# Designing a minibinder against ubiquitinyl hydrolase 1

The target is ubiquitinyl hydrolase 1 from Adineta steineri, possibly just one domain of it.

Target sequence: MWDPVSSGSDCSIWDMSQLVDQAIDTLCKIFTEAAETVNDAPLSEFKQNNPSREQSSIIIDLFRIRTESAVTCLEFGTRDANEETTYCLPLSLGNESEVPLNKLVNDFLKEELLDGLYYCSNCQELRSAKQKTSICHPLPPVIIIQLKRFTFDETNEKLNALVEYPLESLKVLNDDNSFYDLVAVSNHTGNLIGGHYTTYAKNDEDKAWYPFDDDRICEITDEKDIVTKNAYILVYVKRM

Its site combines helices, strands and loops, with both hydrophobic and charged side chains. The binder has 80 residues and three helices.

Starting design: NDEEDAAFALELDNLIQRRNGEMAKKARDEGVSPEKMMKIILTNRLFEASYIYLMKSGIIRFTLEEVEALLDKMEEHLSQ

Backbone model:
């Protein structure tokens, strides 16, 4: 397994789960320290549970995505399901040059036949099996989507597909009436070893989008320019 | 109230935009690692989303000066 982040080289954006984890841990620390200063009853909830990923807290619940991964043995239909928690939604890219974000979400959720054989503890043999991932309710108020643009095969390629993500009214689950609006996009240009990072963010005052690049503080005037092949992190916030 | 919340959210967004612009410039001028710059910029936006949600839910209400102090502490933690 290749992990340039663990090697001490330039940050690899393809393994953003570590950066998201660090960000959430820091948020938990900061809000906990704020609660100690204010001594406010609502804020004391941060103190009641020593902040950890295994315990509920107000900050963790802003990002918590609960999933169920189920593997079903095709011989007798024995189902093995495990619940997991994640703090970003990792979406794999296929071979398309352009793809709607909804398709990537549906691909994450669809039932698929596993490649190869799965050891079924009921059969005590290797069997064909199918796998399905489900997202459990409730959806968190903030959904971080990671677009998995780096392959870790012998090519070490960066996938440059245009992911057509909506700026407004993303519906993540068909059976959930929540809508999400995009508030930030993190972009990367370059290769696995290094590159240039920029962020587009929406300004609530004028509803315009601005880049955060070393040279540029210019409004992005065409909304189509916000959706680029360089996007790798999308931050969506639940509409109230 | 909703008008006060909306006004504060705009001030907070402007503060976050200025701080993230300054971080991007600092990374260019002083050679801060791309990973550190990205972590700080991303975390500032997640802080903003978190704060706005908690404020609108009636859980927190800080002054802009208090928020700026929290952002300073957050950047310090992320720089370790």
């Amino acid at each position: 397994m290749w992990d340039p982040v663990s090697s001490g080289s330039d940050c690899s954006i393809w393994d953003m789960s570590q950066l998201v984890d660090q960000a959430i841990d820091t948020l938990c620390k900061i809000f906990t320290e704020a609660a100690e200063t204010v001594n406010d009853a609502p804020l004391s909830e941060f103190k009641q549970n020593n902040p950890s990923r295994e315990q509920s807290s107000i900050i963790i619940d802003l990002f918590r995505i609960r999933t169920e991964s189920a593997v079903t043995c095709l011989e007798f239909g024995t189902r093995d399901a495990n619940e997991e928690t994640t703090y970003c939604l990792p979406l794999s890219l296929g071979n398309e040059s352009e793809v709607p974000l909804n398709k990537l979400v549906n691909d994450f959720l669809k039932e698929e036949l596993l490649d190869g054989l799965y050891y079924c503890s009921n059969c005590q043999e290797l069997r064909s099996a199918k796998q399905k991932t489900s997202i459990c309710h409730p959806l968190p108020p903030v959904i971080i989507i990671q677009l998995k643009r780096f392959t870790f095969d012998e090519t070490n390629e960066k996938l440059n597909a245009l992911v057509e993500y909506p700026l407004e009214s993303l519906k993540v689950l068909n059976d959930d009436n929540s809508f999400y609006d995009l508030v930030a996009v993190s972009n990367h240009t370059g290769n696995l070893i290094g590159g240039h990072y920029t962020t587009y963010a929406k300004n609530d005052e004028d509803k315009a989008w601005y880049p955060f690049d070393d040279d540029r503080i210019c409004e992005i005037t065409d909304e189509k320019d916000i959706v680029t092949k360089n996007a790798y992190i999308l931050v969506y916030v639940k509409r109230m | 109230n909703d008008e006060e919340d909306a006004a504060f959210a705009l001030e907070l967004d402007n503060l976050i935009q200025r701080r993230n612009g300054e971080m991007a410039k600092k990374a260019r001028d002083e050679g801060v690692s791309p990973e550190k710059m990205m972590k700080i910029i991303l975390t500032n936006r997640l802080f903003e989303a978190s704060y706005i949600y908690l404020m609108k839910s009636g859980i927190i209400r800080f002054t802009l000066e208090e928020v700026e102090a929290l952002l300073d502490k957050m950047e310090e933690h992320l720089s370790q």

All structures and binding effects here come from computer models, not measurements. Mutations are always in the binder, and each variant is compared with the working design, the best so far.

## Variant 1

What does R28E do in helix 1?

Prediction: It destabilizes the complex and is dropped. Arginine packs against target D214 and hydrogen-bonds to its backbone. Glutamate loses both interactions and lies near target D215, which probably repels it.

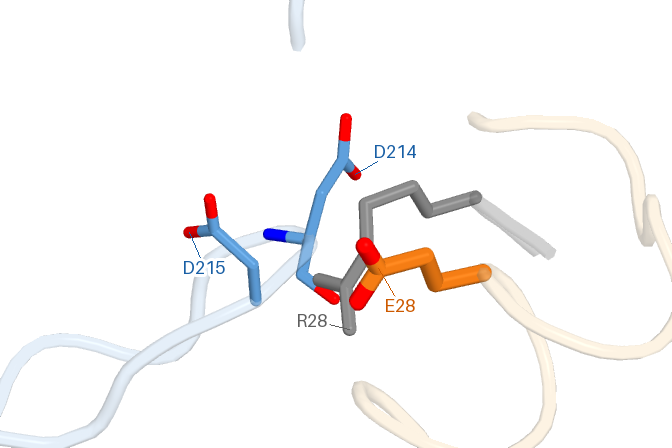
R28E beside target D214 and D215, with the old side chain gray, the new one orange and target residues blue. Each close-up shows one of several predicted models, with close polar atoms joined by dashes; some don't hold up in repeat predictions, and the text doesn't count them.

## Variant 2

How does L46V in helix 2 fare?

Prediction: It is expected to hurt badly and is discarded. Leucine touches target F63, I144 and V235, whereas valine reaches only F63. The shorter side chain likely leaves this hydrophobic pocket underfilled.

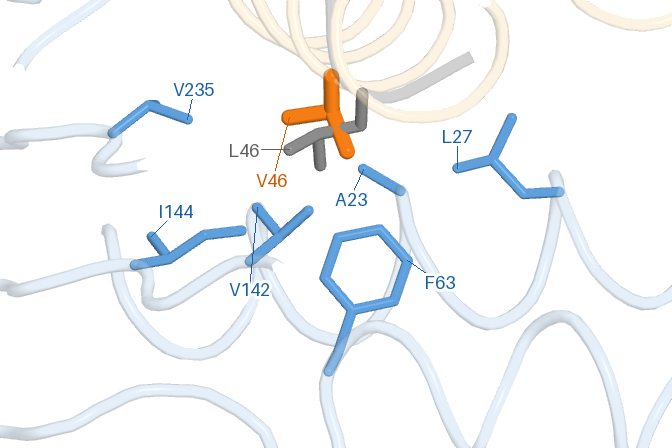
L46V with target F63, I144 and V235.

## Variant 3

What follows from N20I in helix 1?

Prediction: The mutation is predicted to stabilize the complex and joins the working design. Both residues pack on target F212, but nonpolar isoleucine plausibly suits the ring better. The pose also shifts, bringing binder M38 and L42 against target L19, so the benefit may not be purely local.

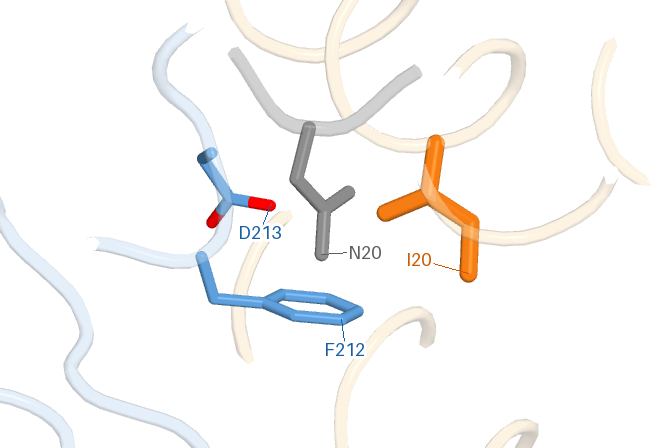
N20I near target F212 and D213.

## Variant 4

Does F47Y in helix 2 matter?

Prediction: It strongly destabilizes the complex, so F47 stays. Either ring packs on target L27 and F31, and the contacts offer little explanation. Burying tyrosine's hydroxyl among nonpolar groups may be costly.

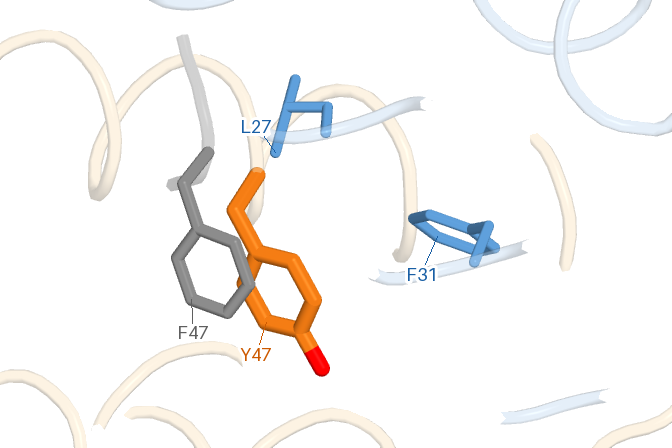
F47Y against target L27 and F31.

## Variant 5

What is the effect of T43W in helix 2?

Prediction: A large loss of stability is expected, and T43 remains. Threonine grazes target A23, T26 and L27, while tryptophan packs on A23 and T26. Despite the closer contact, its bulk may fit poorly against this helix.

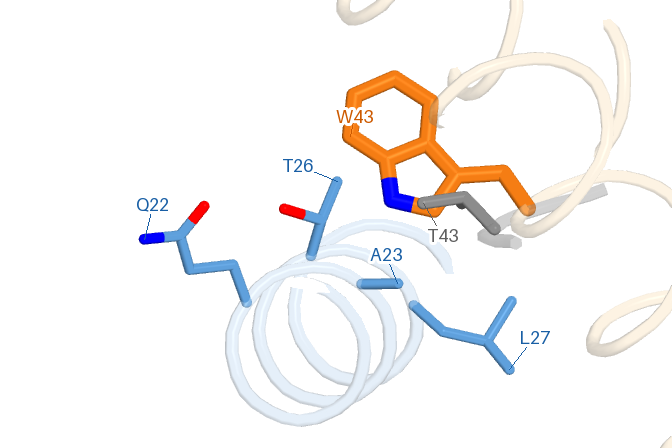
T43W facing target A23, T26 and L27.

## Variant 6

How does Q17M in helix 1 compare?

Prediction: Stability is essentially unchanged, and the mutation is not kept. Glutamine only brushes target F212. Methionine packs on both N203 and F212, but binder R45 loses contact with F212, perhaps offsetting the gain.

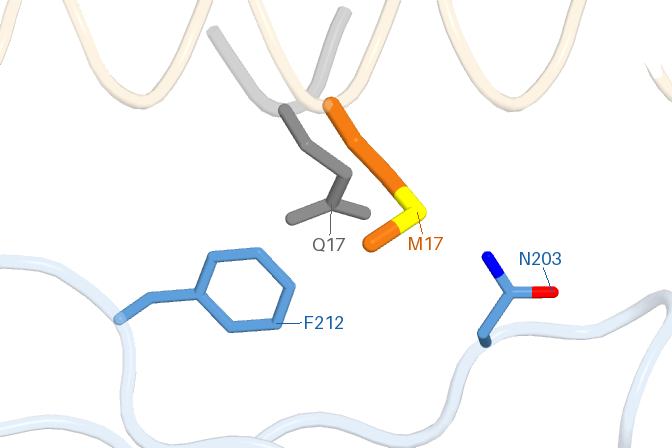
Q17M with target N203 and F212.

## Variant 7

What happens with M55R in helix 2?

Prediction: It is expected to help and is carried forward. Methionine scarcely reaches target D204, whereas arginine forms a salt bridge with it. Positive charge appears to suit this acidic loop.

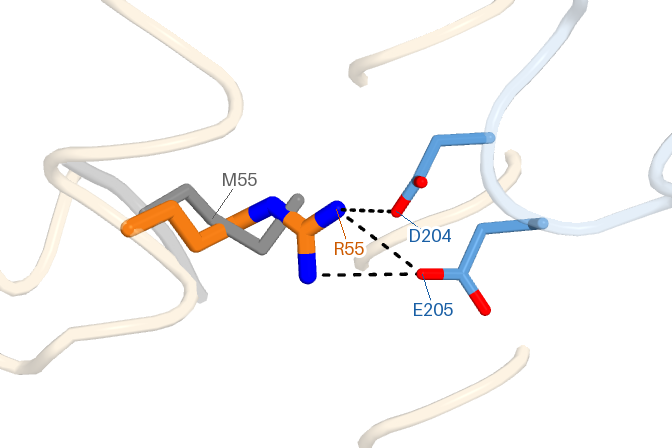
M55R beside target D204 and E205.

## Variant 8

What does M37I do in helix 2?

Prediction: This mutation is predicted to hurt and is dropped. Methionine has no consistent target contact, and isoleucine just grazes target Y197. Nearby binder residues gain packing, so contacts do not explain the loss. Isoleucine's branching may suit the helix less well.

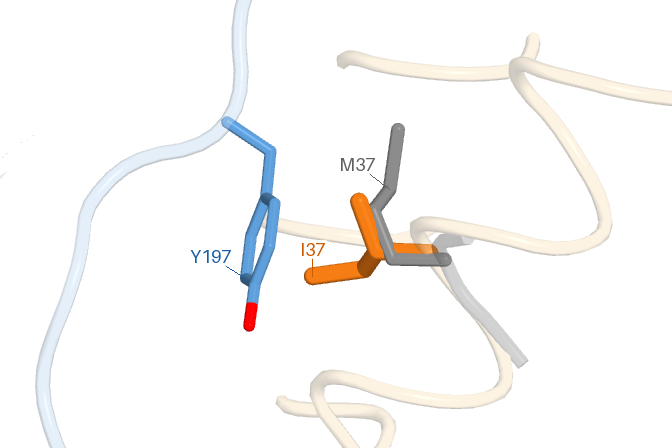
M37I near target Y197.

## Variant 9

How does R28E fare in the current working design?

Prediction: It again destabilizes the complex, and R28 stays. Here arginine hydrogen-bonds to the backbone of target Y197 and packs on D213. Glutamate instead sits near target D214. The partners differ, but a lost hydrogen bond and charge repulsion remain the likely causes.

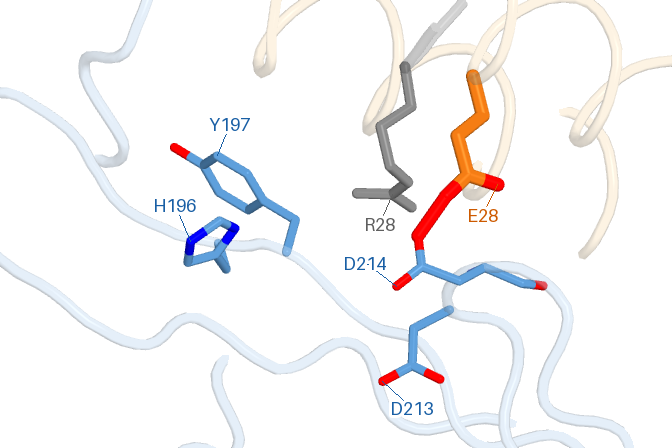
R28E with target Y197, D213 and D214.

## Variant 10

What comes of combining Q17M in helix 1 with P34R, L42P and L46F in helix 2?

Prediction: The set is expected to hurt severely and is discarded. No reliable binding pose emerges. In the working design, L42 packs on target L19, and L46 on target F63 and I144. Proline could disrupt the helix and phenylalanine could crowd the pocket, but neither effect is isolated.

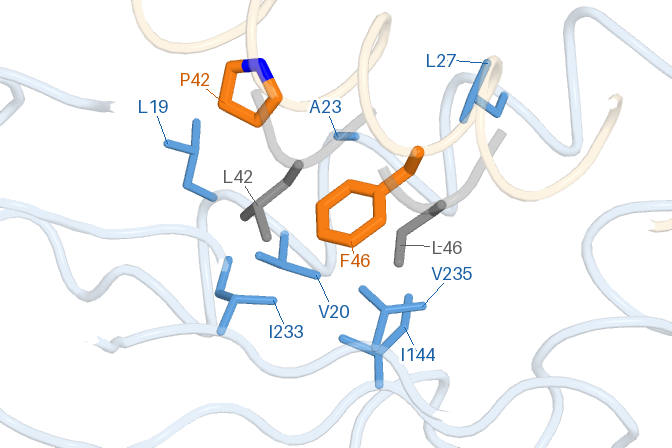
L46F and L42P with target L19, I144 and V235.

## Variant 11

What about D13N and Q17M in helix 1, E48W in helix 2 and E66L in helix 3?

Prediction: Together they are predicted to stabilize the complex, and all are kept. D13 lies near the like charges of target D204 and E205, whereas neutral N13 hydrogen-bonds to N203 and D204. M17 gives up glutamine's hydrogen bond to target N203 but extends its packing to A201 and Y210.

E48 hardly touches target K202, while the larger W48 packs on V183, A201, K202 and F212 and hydrogen-bonds to the K202 backbone. L66 trades glutamate's contacts with target V38, P42 and L43 for A34. Reduced repulsion and broader packing may both contribute, but no single mutation can be credited.

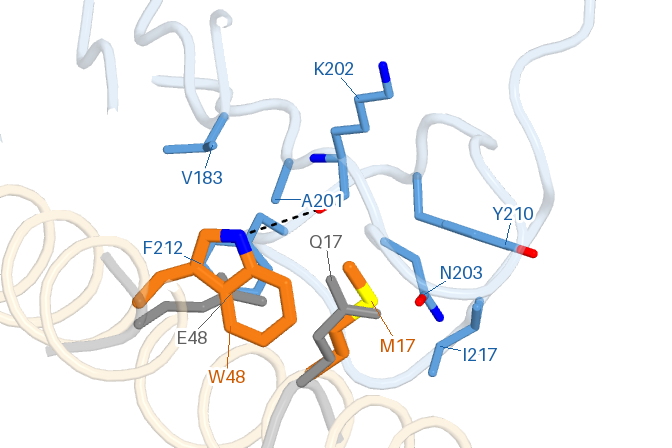
Q17M and E48W with target V183, A201, K202, N203, Y210 and F212.

## Variant 12

How do I20P in helix 1, M38E in helix 2, and I60M and F62Q in the following loop fare together?

Prediction: They greatly destabilize the complex and are dropped. The model finds no dependable pose. The original residues all make nonpolar contacts: I20 with target F212, M38 with W14, M16, L19, Y197 and Y232, and I60 and F62 with F31. A buried charge or a broken helix could be responsible.

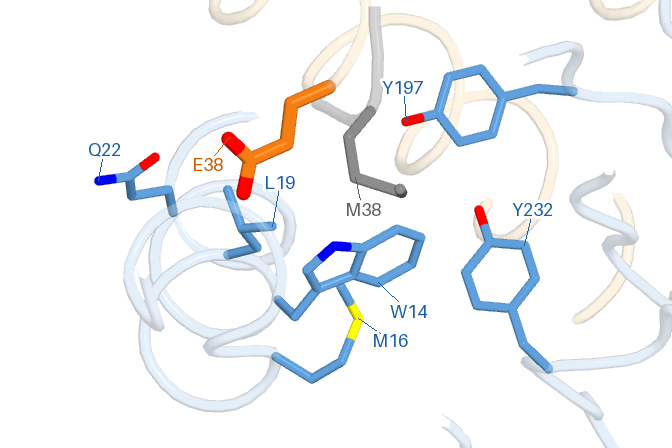
M38E, laid onto the earlier design's pose, among target W14, M16, L19, Y197 and Y232.

## Variant 13

Does E65D in helix 3 change anything?

Prediction: Little difference is expected, so E65 stays. Glutamate packs on target V38, and the shorter aspartate only skims it, suggesting that this contact contributes little.

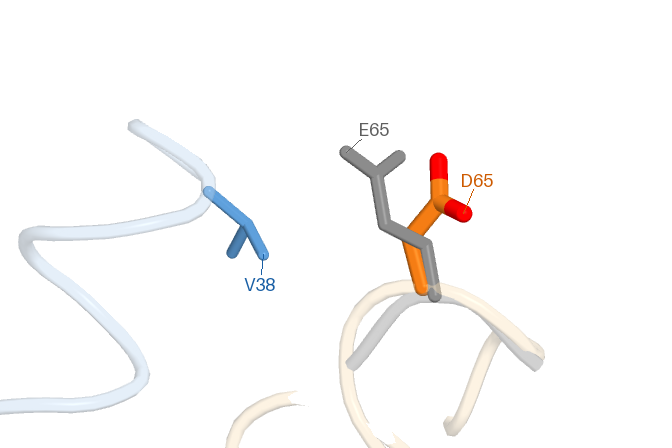
E65D near target V38.

## Variant 14

What is the effect of K56L in helix 2?

Prediction: It neither helps nor hurts appreciably and is not kept. Both residues pack on target M240. Leucine removes a salt bridge to target D204 but also a like-charge approach to K207, and these effects may cancel.

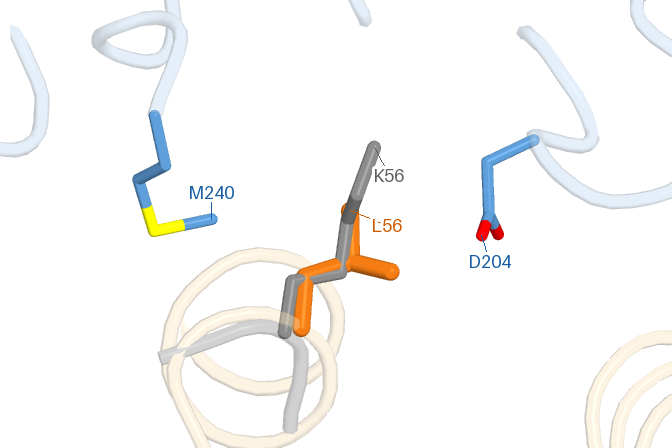
K56L with target D204 and M240.

## Variant 15

What does E22R do in helix 1?

Prediction: The complex is expected to be about as stable, and E22 remains. Glutamate packs on target D215. Arginine forms a salt bridge with it, while binder K25 loses its contact there, so one basic residue may simply displace another.

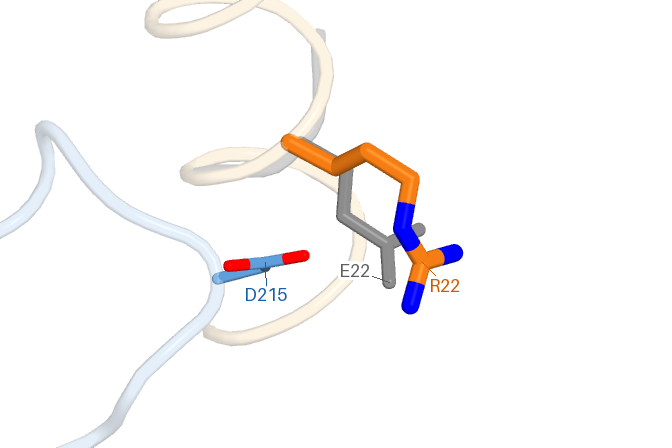
E22R beside target D215.

## Variant 16

What follows from A6M and E22R in helix 1, L54I in helix 2 and L66I in helix 3?

Prediction: The set is roughly neutral and is not adopted. Like alanine, M6 only grazes target E205, and R22 merely brushes D214 and D215. I54 retains leucine's contacts with target F31 and L62 and adds F46, while I66 moves from A34 to P42 and L43. The similar hydrophobic side chains seem to rearrange packing without improving it.

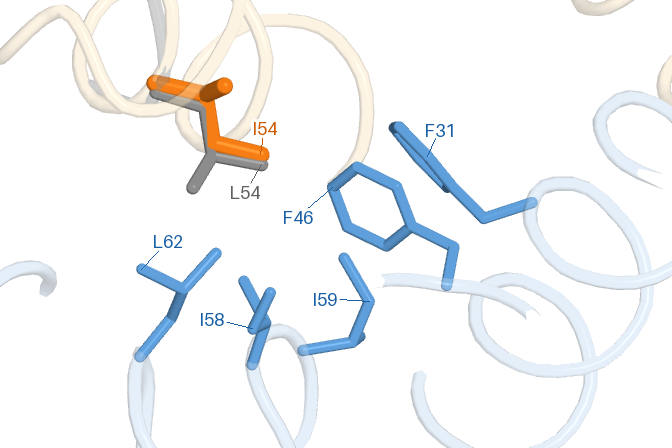
L54I with target F31, F46 and L62.

## Variant 17

How do K25R in helix 1, L42M in helix 2, and E65T and L70M in helix 3 compare?

Prediction: No clear change is expected, and the working design stands. R25 adds a salt bridge to lysine's packing on target D215. The others keep their target partners: L19, V20 and A23 for M42, V38 for T65, and I30, F31 and A34 for M70. This largely preserved packing may explain the tie.

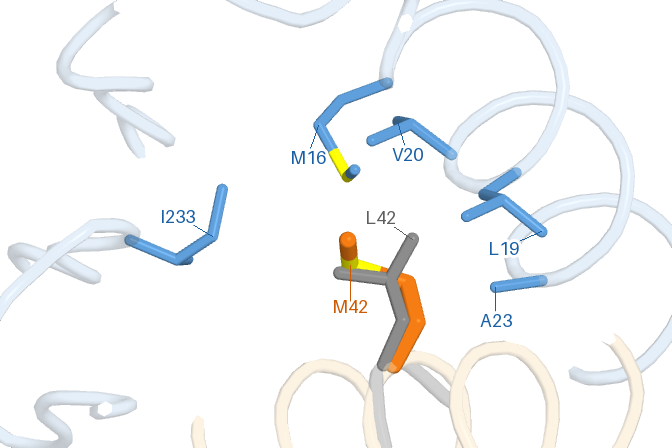
L42M against target L19, V20 and A23.

## What the target wants

The best design is variant 11, carrying D13N, Q17M, N20I, E48W, M55R and E66L. It is predicted to form a far more stable complex than the starting design, with a confidently modelled interface.

Final design: NDEEDAAFALELNNLIMRRIGEMAKKARDEGVSPEKMMKIILTNRLFWASYIYLRKSGIIRFTLELVEALLDKMEEHLSQ

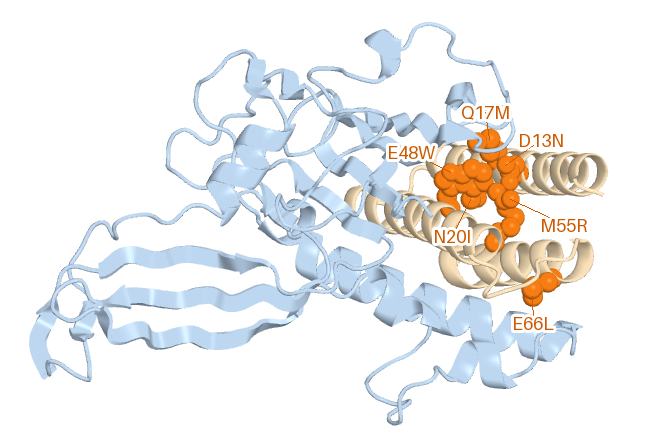
The final complex, with the target pale blue, the binder pale orange and side chains that differ from the start as orange spheres.

The predictions favor a closely fitted hydrophobic core on binder helix 2: leucine at 46 against target F63 and I144, phenylalanine at 47 against L27 and F31, and a small residue at 43. Binder M38 and L42 extend this nonpolar surface around target L19. Near target F212, isoleucine at 20 is favored, with M17 and W48 supported only as part of a combination.

Along the target's acidic loops, the models prefer arginine at 28, near D213 to D215, and at 55, near D204 and E205. Neutral N13 fits this pattern, though it is never tested alone. Changes at binder positions 22, 56 and 65 matter little.

The predictions argue against shrinking L46, adding a hydroxyl to F47, bulky tryptophan at 43, isoleucine at 37 and negative charge at 28. Helix prolines and a charge at 38 also look risky, although that evidence comes only from combined mutations.